The target is a predicted signal transduction protein from Vibrio, possibly a single domain of it.

Target sequence: MNASYLIRSEIKSFKQALVYLGEERLRKFISLVAITSTQDDKPDSLYSLSIQRARFCELLLKDINSNIDEGLGFLTGMFSLLDSLFDQPLEELVEKMPIDNMVKAALVTKQGTLGNILSLVKAYESADWTTVIALRDKLEISDDKLARYYDDAIKWTEDLLAIESEYNTHL

Starting nanobody, numbered sequentially rather than by an antibody scheme: EVQLQASGGGLVQAGGSLRLSCAASRSISSLEYVGWYRQAPGKQRELVASIDDNGKIYYPDSVKGRFAISRDNAENTVYLQMNSLKPEDTAVYYCNTFLDPSSSFWGQGTQVTVSS

A model of the two together, with the target as the first chain:
């Protein structure tokens, strides 16, 4: 790989971050950035929903018979609420971000495996059971697993936010 | 394993038309998602059209009304008809389907050059 590829200002740190942090730490880094971006004037519930949705998408992507990195599911879910967080059209926000094109495509078009997962998660959150059934069947996810992953995402998010709160209070 | 190959690029005068093809390297019965992307020198790769297995189509405003995506399942090929071409459309064009673990493979692009 050519070193000049790594020098482009907007994406050079992304490639270096993948080398140094690994996928798990990159996910946590993106979560911390989302926290920082929302602390000024948005309700905590909107922030916690974005992280919960990120985890839910990640768990669903991990379960289905796909070879897509589950971290891309996390990013898709995380960024799906940027329009509410920044009061701007999602397409405009996402187009400028140096993120994977599969994630951009899912967020902008709602198409493909990541797009279908995001749509399923949003339908589940809003109790749109007609859409849930259609997408669950398309993705071949059993109903029992879907409910468990939703519960797991909620618990994971609560644990993450409790750790952050404890860290801030000890300082 | 599915690989996609874009072709049909070339040199064309502004106002002209080109039709690009995105063909699978192996036979497939359907494509869940095919996106056409372009990248000009010094710019980020951008989506210019997409179509899914339900026939849902997306275009950004920059090409809406000028570009048309279509699929031919019998030939396992997705086409991008580009009309009213502008110098700003000059780029390498790629297609991607995101079907398997090598879904980040962009394959070979095809150069489109629009002269004024």
């Amino acid at each position: 790989m050519n070193a000049s590829y790594l020098i482009r200002s907007e994406i050079k740190s992304f490639k270096q971050a993948l080398v140094y942090l690994g996928e798990e730490r990159l996910r946590k880094f993106i979560s911390l950035v989302a926290i920082t971006s929302t602390q000024d004037d948005k309700p905590d519930s909107l922030y916690s929903l974005s992280i919960q949705r990120a985890r839910f998408c990640e768990l669903l992507l991990k379960d289905i018979n796909s070879n897509i990195d589950e971290g891309l599911g996390f990013l898709t879910g995380m960024f799906s609420l940027l329009d509410s967080l920044f009061d701007q059209p999602l397409e405009e926000l996402v187009e400028k971000m140096p993120i994977d094109n599969m994630v951009k495509a899912a967020l902008v078009t709602k198409q493909g495996t990541l797009g279908n997962i995001l749509s399923l998660v949003k339908a589940y959150e809003s109790a749109d059971w007609t859409t849930v059934i259609a997408l669950r069947d398309k993705l071949e996810i059993s109903d029992d697993k879907l409910a468990r992953y939703y519960d797991d995402a909620i618990k994971w998010t609560e644990d993450l936010l409790a750790i952050e709160s404890e860290y801030n209070t000890h300082l | 394993e599915v690989q996609l190959q874009a072709s049909g690029g070339g040199l064309v005068q502004a106002g002209g038309s080109l039709r690009l093809s995105c063909a699978a390297s192996r036979s497939i019965s359907s494509l869940e998602y095919v996106g056409w992307y372009r990248q000009a020198p010094g710019k980020q790769r951008e989506l210019v059209a997409s179509i899914d297995d339900n026939g849902k189509i997306y275009y950004p405003d920059s090409v809406k009304g000028r570009f048309a995506i279509s699929r031919d399942n019998a030939e396992n090929t997705v086409y991008l008809q580009m009309n009213s071409l502008k110098p700003e459309d000059t780029a390498v064009y790629y297609c991607n389907t995101f079907l398997d673990p090598s879904s980040s493979f962009w394959g070979q692009g095809t150069q489109v050059t629009v002269s004024s």

All structures and outcomes here were computed, and none was tested by experiment.

The first design carried Y33N in CDR1 and was predicted to bind far more weakly than the starting nanobody, which remained the working design. Tyr33 had packed against the target's Ala105, Gln111 and Gly112, where a helix gives way to a loop. With asparagine, the complex could not be modelled reliably. A short amide probably could not cover the surface that the broad ring had spanned.

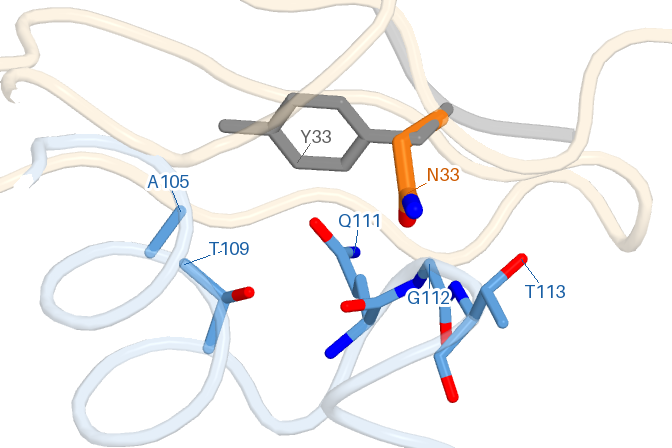
Y33N laid onto the earlier pose near target Ala105, Gln111 and Gly112, with the old side chain gray, the new one orange and target residues blue. Each close-up shows one of several predicted models, with close polar atoms joined by dashes; only those that persist from model to model count as bonds in the text.

With Y58E in CDR2, predicted affinity was much lower. Tyr58 had rested on the target's helical Val108 and Thr109, and the variant had no dependable binding mode. Both target side chains offer methyl groups, which likely suited an aromatic face better than a carboxylate that prefers to stay in water.

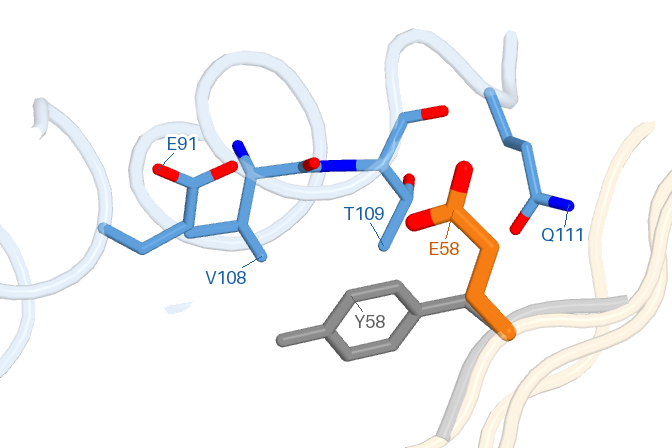
Y58E laid onto the earlier pose, with target Glu91, Val108 and Thr109.

F98Y, in CDR3, was predicted to be strongly deleterious. Phe98 had packed on the target's Met102, a favorable pairing of an aromatic ring with a sulfur-containing side chain. Tyrosine added only a hydroxyl, yet the placement of the nanobody became uncertain. The site may have lacked room or a hydrogen-bond partner for that group.

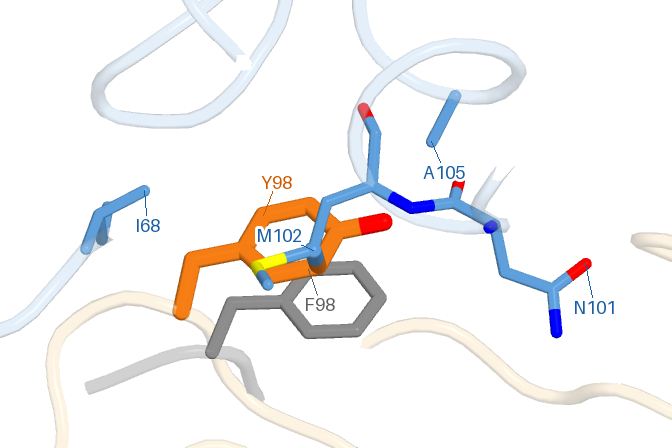
F98Y with target Ile68, Asn101, Met102 and Ala105.

F98V also scored far below the working design. Valine kept the position nonpolar, but no credible complex emerged, perhaps because it was too short to reach the target's Met102. Taken with the tyrosine result, this suggested that position 98 needed both the bulk of a ring and a nonpolar tip.

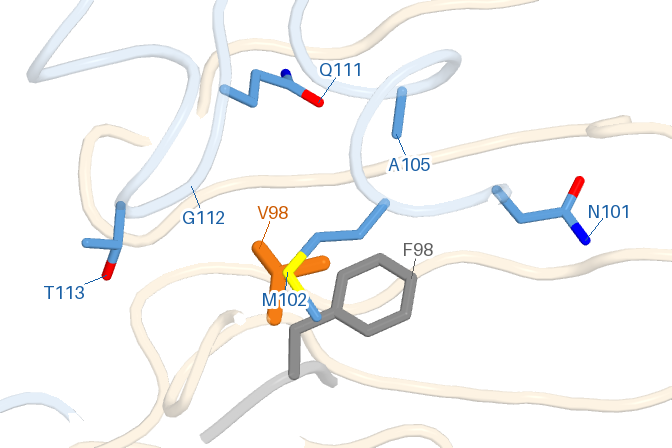
V98 from the F98V change laid onto the earlier pose, with target Asn101, Met102 and Ala105.

Y58L was expected to reduce affinity sharply. Leucine might in principle have matched the target's Val108 and Thr109, which Tyr58 had covered, but the model did not settle on a pose. Hydrophobicity alone therefore seemed insufficient, and the flat shape or longer reach of tyrosine probably mattered.

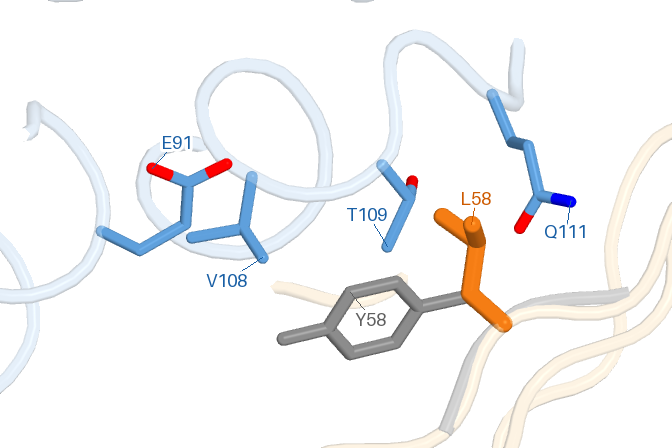
Y58L laid onto the earlier pose, with target Val108, Thr109 and Gln111.

Predicted affinity fell steeply with D52H in CDR2. Asp52 had lain against the target's loop residue Gln111, which also made hydrogen bonds with the nanobody's Ser50 and the backbone of its Lys56. The histidine variant could not be placed with confidence. Its larger ring may have crowded this closely fitted polar cluster, although the lost negative charge could also have contributed.

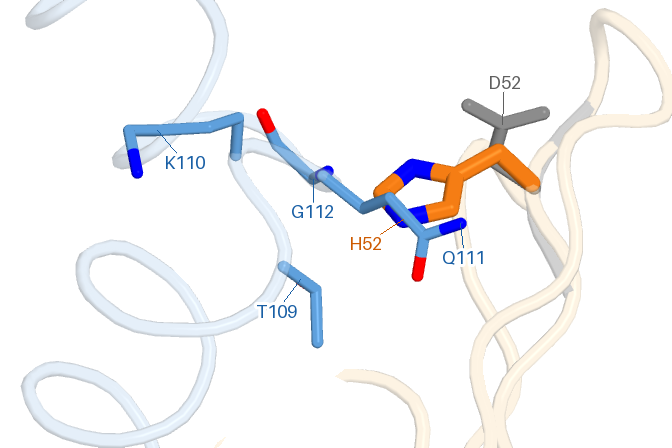
D52H laid onto the earlier pose, with target Lys110, Gln111 and Gly112.

The neighboring change I51L was predicted to bind much more weakly. Ile51 had only grazed the target's Gln111, so its contacts did not explain why the variant lacked a reliable pose. This position usually points into the antibody core, and moving the side chain's branch point may have disturbed the support for CDR2.

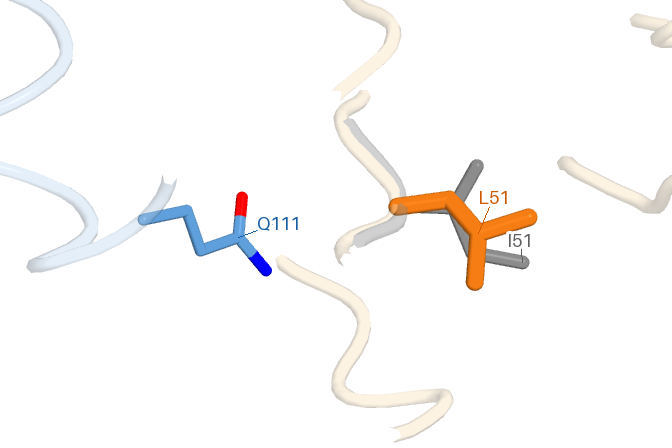
I51L laid onto the earlier pose, with target Gln111.

S104E, in CDR3, scored above the starting nanobody and became the working design. Neither the serine nor the glutamate held a consistent contact with the target in these models. The only new feature was that the nanobody's Glu46 came close to the target's Glu95, a pairing of like charges that would ordinarily be unfavorable. The contacts thus left the gain unexplained.

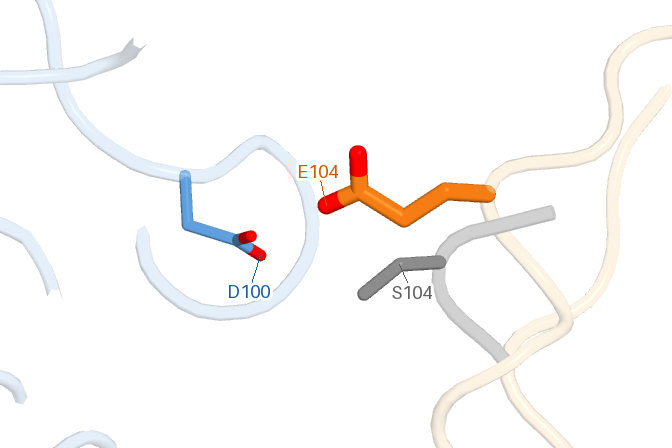
S104E with the target's Asp100.

Y58S, made on this new background, was predicted to be highly deleterious. Serine retained a hydroxyl but removed the ring that had packed on the target's Val108 and Thr109, and no trustworthy complex was found. Charged, aliphatic and small polar replacements had now all fared badly here, which pointed to the aromatic ring as the likely requirement.

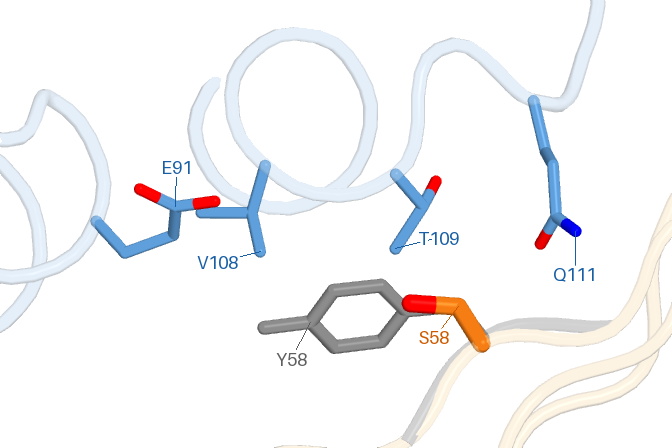
Y58S laid onto the earlier pose, with target Val108, Thr109 and Gln111.

For Y33D, predicted affinity was far lower than for the working design, in which Tyr33 packed on the target's Ala105 and Gln111. Aspartate, like asparagine before it, left the binding mode unresolved. Since the neutral and charged versions both did poorly, the loss of the large packing surface was a likelier cause than charge alone.

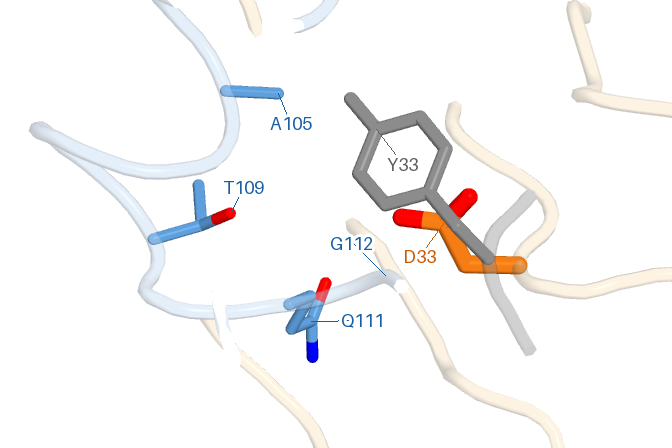
Y33D with target Ala105, Thr109, Gln111 and Gly112.

S103R was expected to enhance affinity, and it joined S104E in the working design. Ser103 in CDR3 had made no lasting contact, and the arginine only brushed the target's Met102. The larger differences lay elsewhere in the nanobody. Framework Tyr37 gained a hydrogen bond and packing with the target's Asn101, and Lys56 gained a hydrogen bond to the backbone of Thr109. Meanwhile, Phe98 lost its packing on the target's Asn101, and Pro101 came away from Asn67. The benefit was probably indirect, arising from a small adjustment in how the nanobody sat.

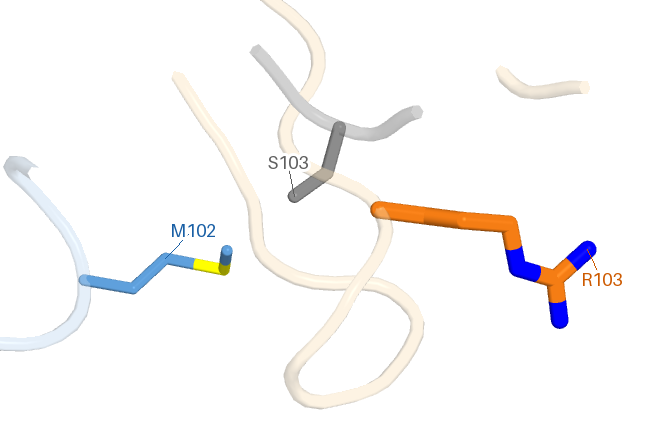
S103R with target Met102.

P101T in CDR3 scored far below the updated working design. Pro101 had nestled against the target's Leu61, Ile68 and Thr113, whereas the threonine packed on Lys138 in a shifted pose. Tyr37 lost its hydrogen bond and packing with the target's Asn101, and Lys56 lost its bond to the Thr109 backbone. Proline offers a compact nonpolar ring and restricts the backbone, so it may have both filled this patch and held CDR3 in shape.

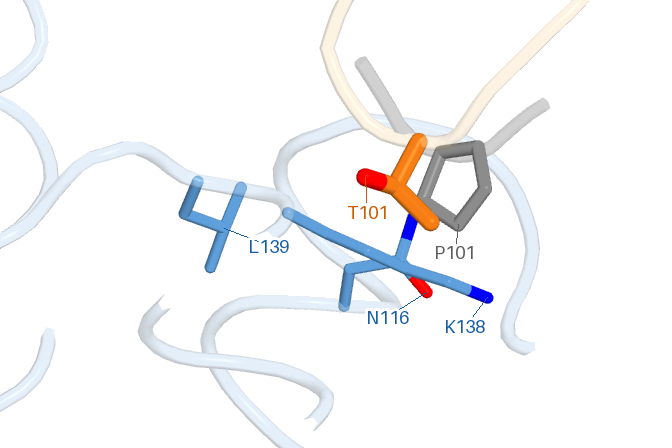
P101T with the old binder laid onto the new pose, showing target Asn116, Lys138 and Leu139.

The S102G design was predicted to bind more weakly. Ser102 had packed on the target's loop residue Ile68, and glycine made no stable contact in its place. The adjacent Pro101 also lost its packing on the target's Leu61 and Thr113. Removing even this small side chain may have loosened CDR3 enough to unseat the proline.

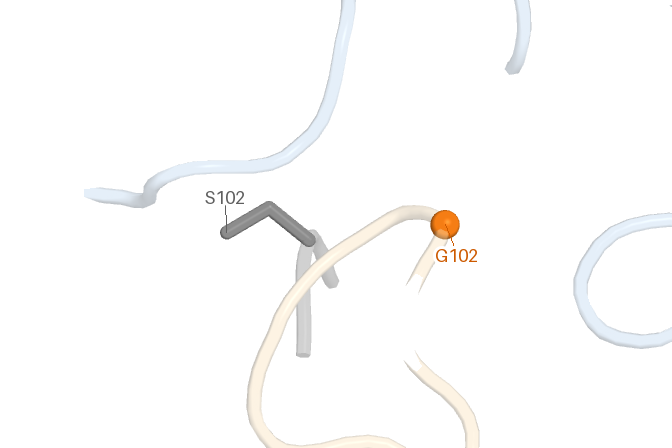
S102G with the old binder laid onto the new pose, where no target residue is close enough to be drawn.

D100S was predicted to be deleterious and was not kept. The nanobody's Asp100, in CDR3, had only skimmed the target's Asn65 and Met102. Serine engaged more directly, hydrogen bonding to the backbone of the target's Ser66 and packing on Asn67, while Phe98 regained contact with Asn101. However, Tyr37 lost its hydrogen bond and packing with that same asparagine, and Pro101 slipped off the target's Leu61. The new local contacts apparently did not make up for those given away.

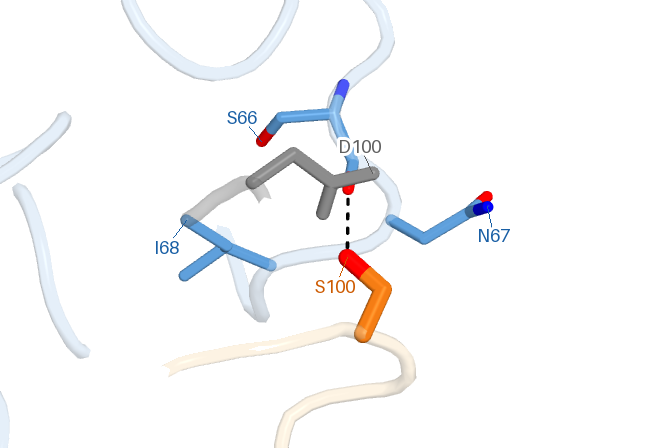
D100S with the old binder laid onto the new pose, showing target Ser66, Asn67 and Ile68.

E104R was expected to reduce affinity greatly. In the working design, which by then included Arg103, Glu104 hydrogen bonded to the target's Asn101 and packed on Asn101 and Met102, contacts it had lacked when first introduced. With arginine there was no convincing pose. Its side chain donates hydrogen bonds where glutamate accepts them, and it placed a second positive charge beside Arg103. Either could have upset this edge of the interface.

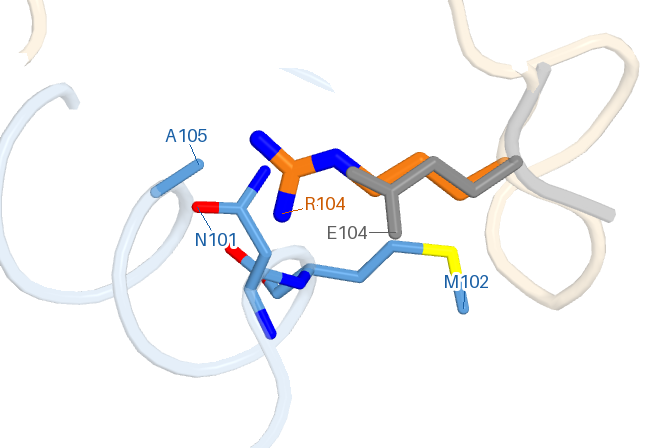
E104R laid onto the earlier pose, with target Asn101, Met102 and Ala105.

The best design overall was S103R+S104E, which had a confidently modelled interface and was predicted to bind far more tightly than the starting nanobody.

Its sequence: EVQLQASGGGLVQAGGSLRLSCAASRSISSLEYVGWYRQAPGKQRELVASIDDNGKIYYPDSVKGRFAISRDNAENTVYLQMNSLKPEDTAVYYCNTFLDPSREFWGQGTQVTVSS

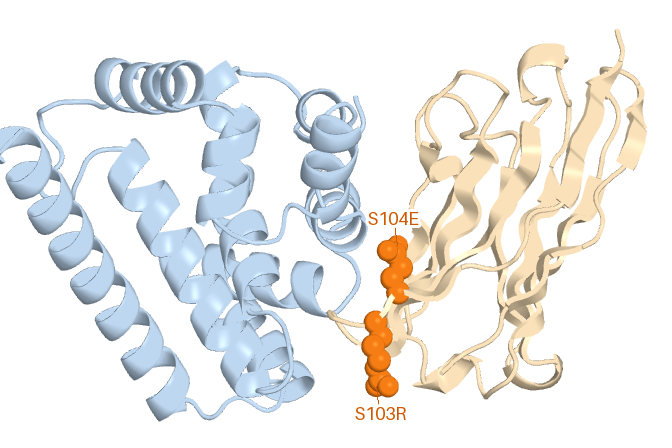
The whole final complex, with the target pale blue, the nanobody pale orange and the side chains changed by S103R+S104E as orange spheres.

For this target, the predictions favored aromatic side chains along the helical stretch from Met102 to Thr109. The nanobody's Tyr33 covered Ala105 and the nearby Gln111, Tyr58 covered Val108 and Thr109, and Phe98 lay on Met102 and Ala105. Smaller or non-aromatic replacements were disfavored at these positions, as was an added hydroxyl at 98. The target's Leu61, Ile68 and Thr113 suited the compact, rigid Pro101, with Ser102 preferred over glycine beside it.

Polar contacts surrounded this packing. The target's Gln111 was held by Ser50, Asp52 and the Lys56 backbone, and its Asn101 by hydrogen bonds from Tyr37 and Glu104. Glu32 hydrogen bonded to the target's Thr113 and Lys56 to the Thr109 backbone, while Asp53 formed a salt bridge and Asn54 a hydrogen bond with Lys138. Of these nanobody positions, only 52 and 104 were varied, and the models favored acidic side chains over histidine at 52 and arginine at 104.

The predicted gains came from CDR3 serines that had made no steady contact, with arginine favored at 103 and glutamate at 104. The predictions also argued for leaving Ile51 and Asp100 alone despite their slight contacts, and against accepting a new local contact at the expense of those made by Tyr37 and Pro101.